Mutations in a minibinder against a Glycomyces YbaB/EbfC family protein

The target was a YbaB/EbfC family nucleoid-associated protein from Glycomyces.

Target sequence: MDFPPIDPESARARLAQWKERTDQMAADTQALAAQVQALRVTATDPNGLAEITVDHTGSPVDLVFSSRIKRVPEEAAANAVLEAIRAAKIELAEQSREIVESTVGAESSAGNAFISGLKRQFGDDAEQEGRR

Starting binder sequence: SINEIFNLKFILDKFKEYAKIIPEIEELMEGKVNADRIKRLIKILEDIIKTDEDVDKEDIEFLLNYVKQLEEKYKKEE

The predicted pose of the binder on its target:
């Protein structure tokens, strides 16, 4: 207790425990990153004029218009696209959070770092828009 | 978006670094003793205890004390 000699087998047991935990956390982090990187999220504007699909970075990768787009002013069509992108980014943040909670739990170091990053990018950090 | 994936990569790199340290401690236990290696491992373990909130600090402190015990043995034999 107050530093009796540590026998080698006790040290090996503690090292094995640390190795097992480290390997598990690395595997969990890698699985989380892979699931996030595979995310594709589709959303529409409130009026259903534009449908945008974004990848895990929030970059648009697909756009589909309703046939009703032909009956609206160009400005309304442009606003519909911007609103669909906004909605898709919000949904991306929510689905990313759900993956973290279901895969590795919110208590893990990887989960906490990821959730903190989502809040900075998509959540209540709208006032901090300007990349920081 | 890319910065958040990058944060996960930093965390993964931390666990991969720990996985490299573990074999070095195993080599010390096998008698492959080197003064520079022992001192480096002591500092690494001390830094982990101070900075990493997710490790089991009792396990890391146990290993730190064991490496210090090996250092004392090495100094007496030299």
């Amino acid at each position: 207790m107050d530093f009796p000699p540590i026998d080698p087998e006790s040290a090996r047991a503690r090292l094995a425990q640390w190795k097992e935990r480290t390997d598990q956390m690395a595997a969990d982090t890698q699985a989380l990153a892979a699931q996030v990187q595979a995310l594709r999220v589709t959303a529409t504007d409130p009026n259903g004029l534009a449908e945008i699909t974004v990848d895990h970075t929030g970059s648009p990768v697909d756009l589909v218009f309703s046939s009703r787009i032909k009956r609206v002013p160009e400005e309304a069509a442009a606003n519909a696209v911007l609103e669909a992108i906004r909605a898709a980014k919000i949904e991306l943040a929510e689905q990313s959070r759900e993956i973290v909670e279901s895969t590795v739990g919110a208590e893990s170091s990887a989960g906490n770092a990821f959730i903190s990053g989502l809040k900075r990018q998509f959540g209540d950090d709208a006032e901090q828009e300007g990349r920081r | 978006s890319i910065n958040e994936i990058f944060n996960l990569k930093f965390i993964l790199d931390k666990f991969k670094e720990y996985a490299k340290i573990i074999p070095e401690i195993e080599e010390l236990m096998e008698g492959k003793v080197n003064a520079d290696r022992i001192k480096r491992l002591i500092k690494i373990l001390e830094d982990i205890i101070k900075t990493d909130e997710d490790v089991d600090k009792e396990d890391i402190e146990f290993l730190l004390n064991y490496v210090k015990q090996l250092e004392e043995k090495y100094k007496k034999e030299e």

All structures and binding outcomes described here were computed, and none was measured.

The first trial introduced N7A+M29Q into the starting binder. N7, in a loop, only grazed target R120, while M29, in the second helix, packed against target A11, R12 and L15. The pair was predicted to weaken binding. The binder shifted, bringing A7 against target L118 and F122 and leaving Q29 in marginal contact with its surroundings. Binder I22 and E26 lost target L15, and binder L45 lost target W18. A polar amide may have suited this largely nonpolar patch poorly, although the trial did not separate the two mutations.

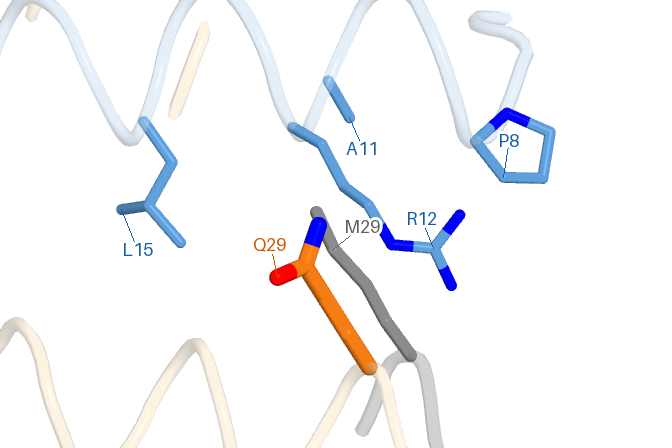
Binder M29Q beside target P8, A11, R12 and L15, with the old side chain in gray, the new one in orange and target residues in blue. In every panel, a dashed line is a polar contact in that particular model; a bond that most other predictions lack is treated as absent in the text.

The next trial tested A19V+I60E. Binder A19, in the second helix, lay at the edge of contact with target T22, and I60, in the fourth, packed on target W18. This variant was inferior by the score. V19 packed on T22, and E60 made a hydrogen bond to W18 and a salt bridge with target R21, but other contacts loosened, including that of binder L63 with target R14. The new polar bonds may not have repaid the cost of placing a carboxylate among the nonpolar side chains around W18.

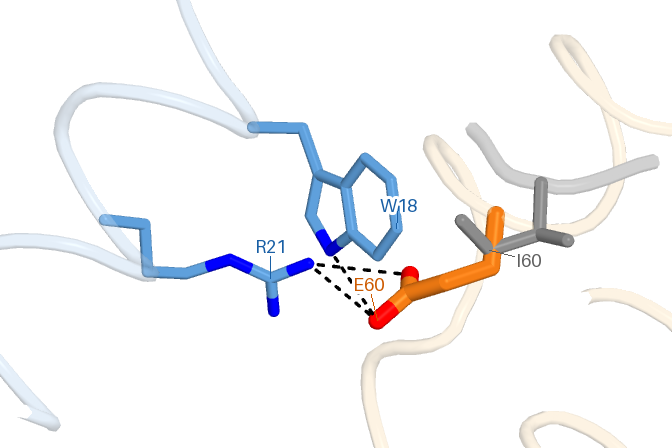
Binder I60E with target W18 and R21.

Q69E altered a fourth-helix residue that rested on target P5 and I6 and hydrogen-bonded to the I6 backbone. The mutation was predicted to be neutral. E69 retained these interactions, probably because glutamate has nearly the shape of glutamine and can also accept a hydrogen bond. The starting design remained the current lead.

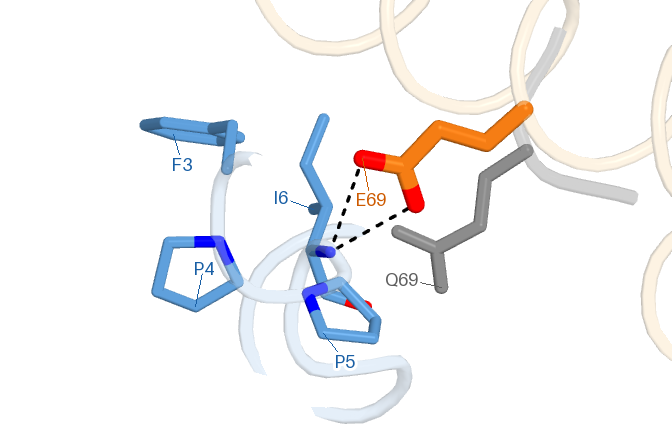
Binder Q69E with target F3, P4, P5 and I6.

M29Q was then tested alone, again replacing the methionine that lay against target A11, R12 and L15. It was computed to be strongly unfavorable. The complex could not be modelled with confidence, so no new contacts could be assigned. This result implicated M29Q in the first trial and suggested that the position needed a hydrophobic side chain, since glutamine is similar in length but costly to remove from water.

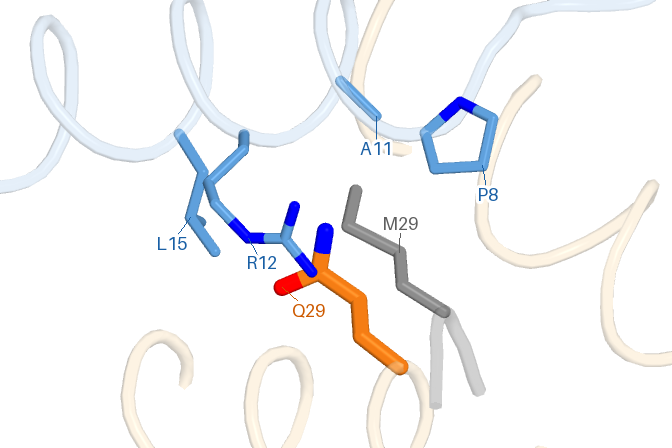
Binder M29Q and target residues P8, A11, R12 and L15.

In I5D+I21V, the first mutation replaced a first-helix residue that brushed target V36 and H56, and the second shortened a second-helix residue packed on target W18. Predicted binding was essentially unchanged. D5 made no persistent contact with the target, while V21 still reached W18. Position 5 appeared to contribute little packing, and valine presumably preserved enough nonpolar surface at position 21.

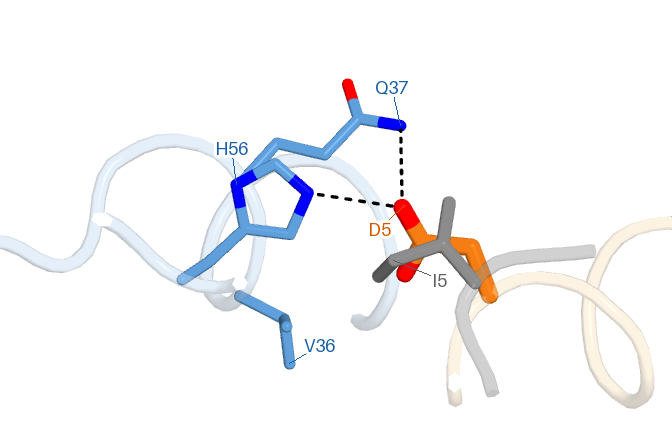
Binder I5D near target V36, Q37 and H56.

D54H+D59M removed two acidic side chains. Binder D54, in a loop, packed on and hydrogen-bonded to target S109, and D59, in the fourth helix, formed a salt bridge with target R14. The combination was predicted to be neutral. H54 stayed against S109 without the hydrogen bond, and M59 packed on target Q17 and W18. Either the polar interactions were worth little, as is common near solvent, or the new packing offset their loss.

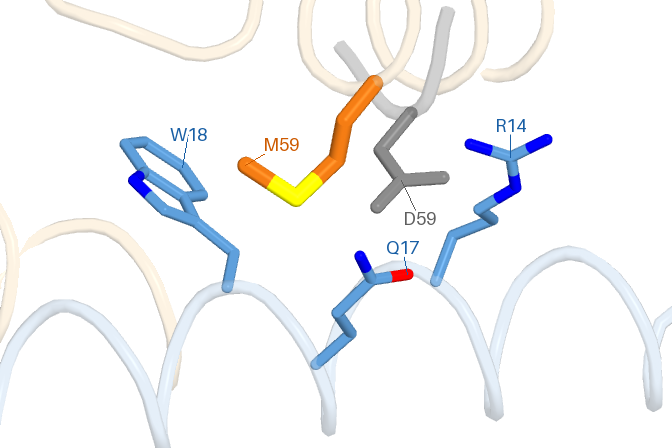
Binder D59M with target R14, Q17 and W18.

The following trial combined E4F, at a first-helix residue lying against target Q121, with D54E, at the loop residue bonded to target S109. The score placed this variant about level with the current lead. F4 reached target V36, S96 and L118, while E54 moved from S109 to target A113. The added aromatic packing may have been balanced by the lost hydrogen bond, or neither may have mattered much.

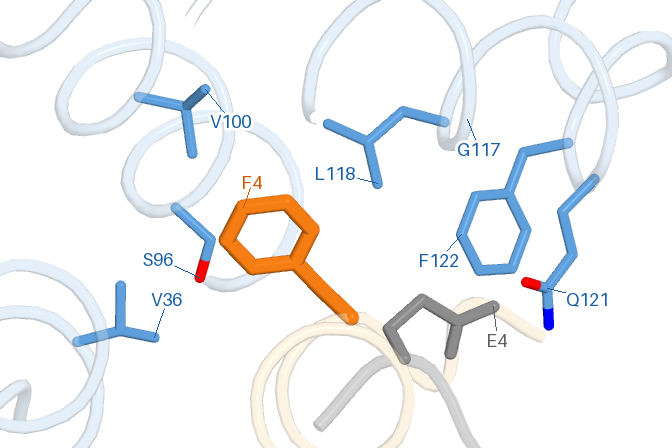
Binder E4F among target residues including V36, S96, L118 and Q121.

D56N replaced a binder loop aspartate that made only glancing contact with target R21. It was predicted to strengthen binding and became the current lead. N56 had no consistent contact with the target. Binder D59 gained packing on target R14, and binder L63 on target A11, but both contacts had also appeared with the neutral Q69E and so did not explain the gain. Removing a charge from this acidic loop may have eased repulsion within the binder.

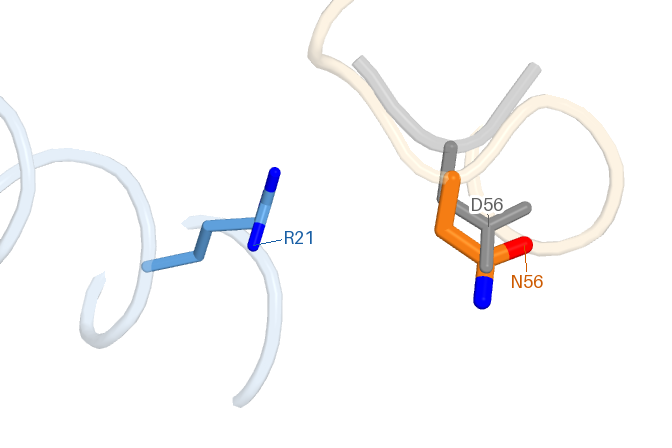
Binder D56N near target R21.

I5K+F15Y was made on this new background. There, the backbone of binder I5 hydrogen-bonded to target R120, and F15, in the second helix, packed on target T22, M25 and A26. The pair was predicted to be beneficial, and both mutations were carried forward. K5 made no lasting target contact, and Y15 kept the same partners as phenylalanine. The contacts therefore offered no clear explanation. Lysine may have suited an exposed site better than isoleucine, while tyrosine preserved the aromatic packing, but neither could be credited individually.

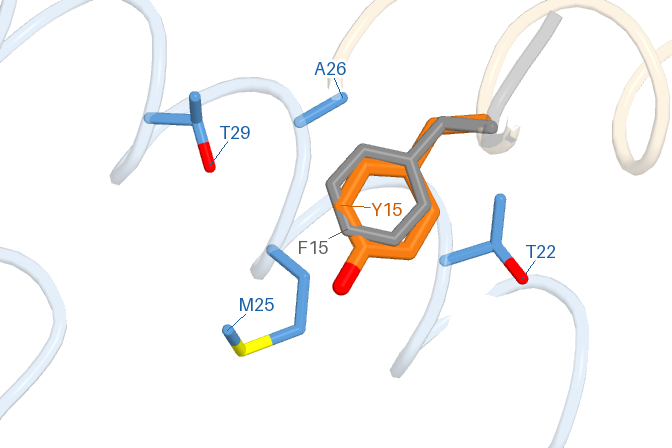
Binder F15Y with target T22, M25, A26 and T29.

Next came I11V+D59N. Binder I11, in the second helix, packed on target S109 and A110, while D59 packed on target R14 and formed a salt bridge with it. The computed effect was negligible, and the pair was not retained. V11 kept only A110, and N59 remained against R14, exchanging the salt bridge for a hydrogen bond to its backbone. Together with the D59M trial, this suggested that the charge at position 59 was dispensable.

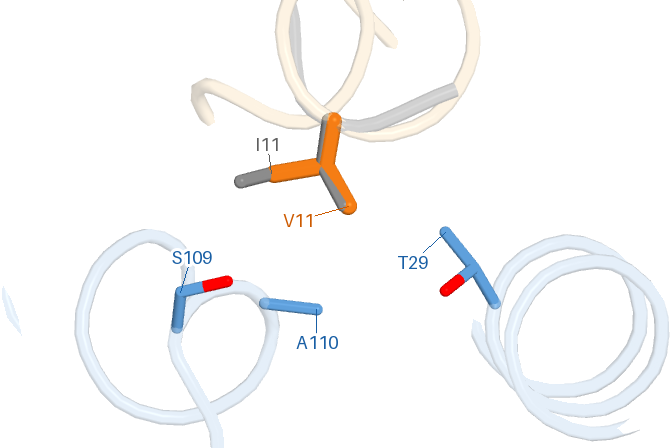
Binder I11V with target T29, S109 and A110.

I22H changed a second-helix residue that sat against target L15, W18 and K19. The mutation was predicted to be deleterious. H22 kept those neighbors and added target T22, while binder D54 lost a hydrogen bond to the backbone of target S109. A flat, polar imidazole probably fitted between leucine and tryptophan less well than a branched aliphatic group, even though it touched more of the target.

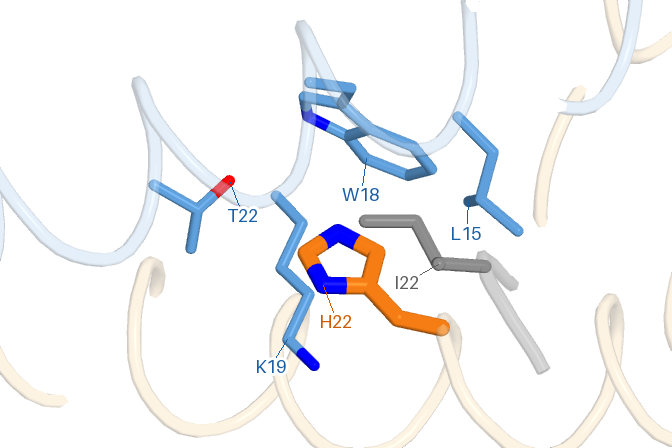
Binder I22H with target L15, W18, K19 and T22.

F6Y+E53K involved a first-helix residue and a loop residue, neither of which made regular contact with the target. The variant was superior by the score and became the current lead. Y6 packed on target F114, G117 and L118 and hydrogen-bonded to target Q121. K53 packed on target S109 and hydrogen-bonded to the backbone of target E107, and binder I2 gained contact with target A33. The tyrosine hydroxyl may have helped seat the ring, and lysine can donate a hydrogen bond to a backbone carbonyl where glutamate cannot. The share of each mutation was not resolved.

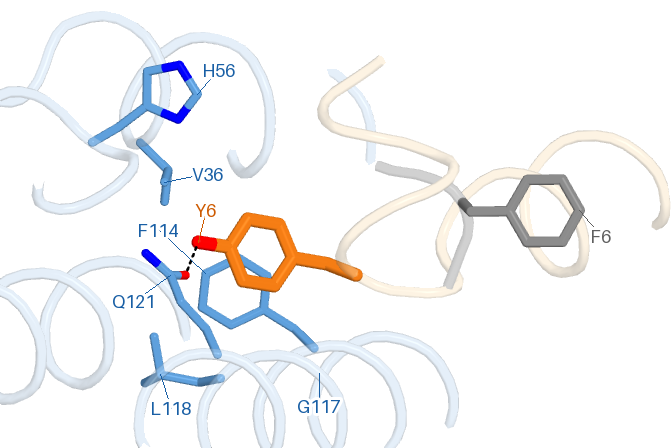
Binder F6Y with target F114, G117, L118 and Q121, the old binder superimposed on the new pose.

A19L+E30D altered two second-helix residues that had no stable target contacts in the current lead. These mutations were computed to be unfavorable. L19 packed on target T22 and D30 formed a salt bridge with target R12, but binder I2 came away from target A33, V36 and Q37. Extra bulk at position 19 may have disturbed the fit between the helices, which would agree with the A19V trial. Neither enlargement was tested alone, however, and aspartate also tends to support a helix less well than glutamate.

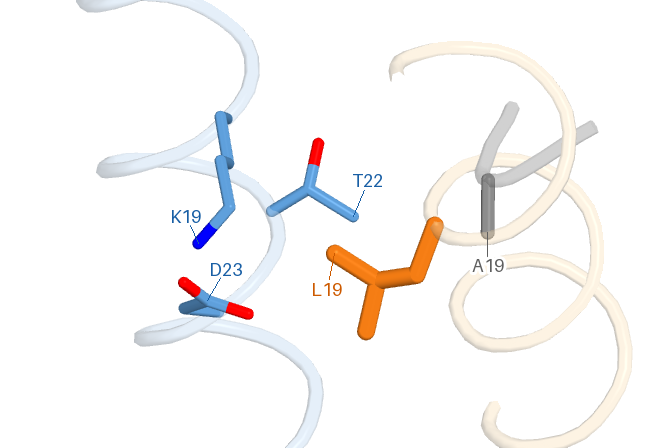
Binder A19L with target K19, T22 and D23.

Y18N+D59N replaced a second-helix tyrosine that packed on target W18 and T22, along with the aspartate paired with target R14. Binding was predicted to weaken. N18 still touched W18 but no longer reached T22, and N59 again bonded to the R14 backbone. Binder E26 and M29 both lost target L15. Because D59N had been tolerated alongside I11V, the likelier cause was Y18N, which exchanged a broad aromatic surface for a small polar group.

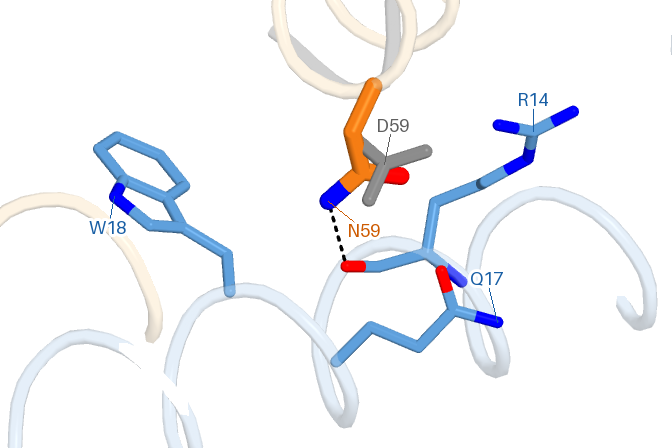
Binder D59N with target R14, Q17 and W18.

I25S targeted a second-helix residue whose contact was with target L15. This single mutation was predicted to weaken binding severely. No reliable bound arrangement emerged from the modelling. Serine probably left a cavity beside L15 and may also have loosened the binder's own core, so the modest contact made by I25 understated its apparent importance.

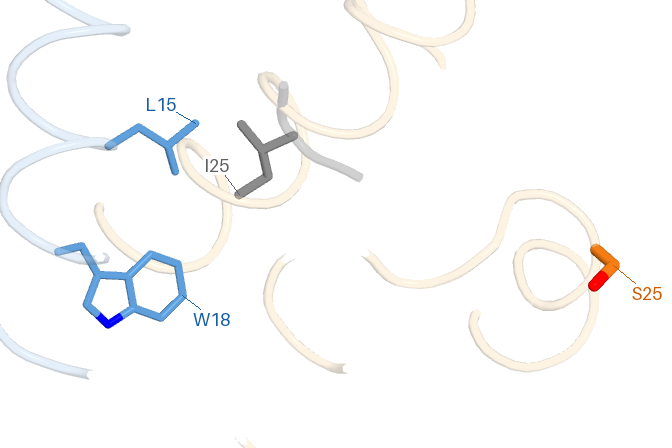
Binder I25S with target L15 and W18, the variant superimposed on the earlier design's pose.

M29I+N65K changed the methionine packed on target A11, R12 and L15, together with a fourth-helix residue that skimmed target I6. The pair was predicted to be neutral and was not kept. I29 packed on target P8, A11 and R12, giving up L15, and K65 stayed at the margin of I6. The contrast with M29Q suggested that hydrophobic character mattered more at position 29 than the exact shape of methionine.

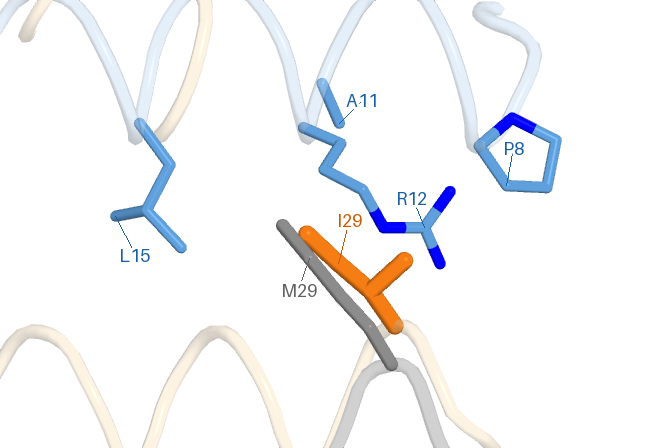
Binder M29I with target P8, A11, R12 and L15.

The best design overall carried I5K+F6Y+F15Y+E53K+D56N. It was far superior to the starting binder by the score, and its interface was predicted with confidence.

Final binder sequence: SINEKYNLKFILDKYKEYAKIIPEIEELMEGKVNADRIKRLIKILEDIIKTDKDVNKEDIEFLLNYVKQLEEKYKKEE

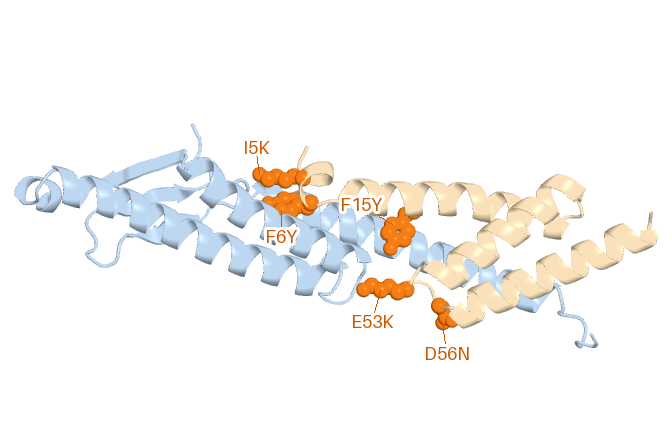
The final complex, with the target in pale blue, the binder in pale orange and side chains that differ from the start as orange spheres.

Overall, the predictions favored a hydrophobic binder surface along the target helix bearing A11, L15 and W18. The clearest needs were for nonpolar side chains at binder positions 22, 25 and 29, with isoleucine at the first two and methionine or isoleucine at the third. Paired mutations also pointed to an aromatic residue at 18 and an aliphatic one at 60, both against target W18. Binder L8, L12, L45, I48, F62, L63 and Y66 supplied further packing but were not varied.

Around this core, the models favored binder Y6 against target F114, L118 and Q121, Y15 against target T22, M25 and A26, and K53 beside target E107 and S109, with K5 and N56 outside the contact surface. Of these, only N56 was tested alone. Binder positions 11 and 21 accepted valine, and positions 4, 54, 59, 65 and 69 tolerated the replacements tried. The predictions argued against polar or charged residues in the hydrophobic core and, less firmly, against enlarging binder A19. New salt bridges did not rescue variants that lost packing elsewhere.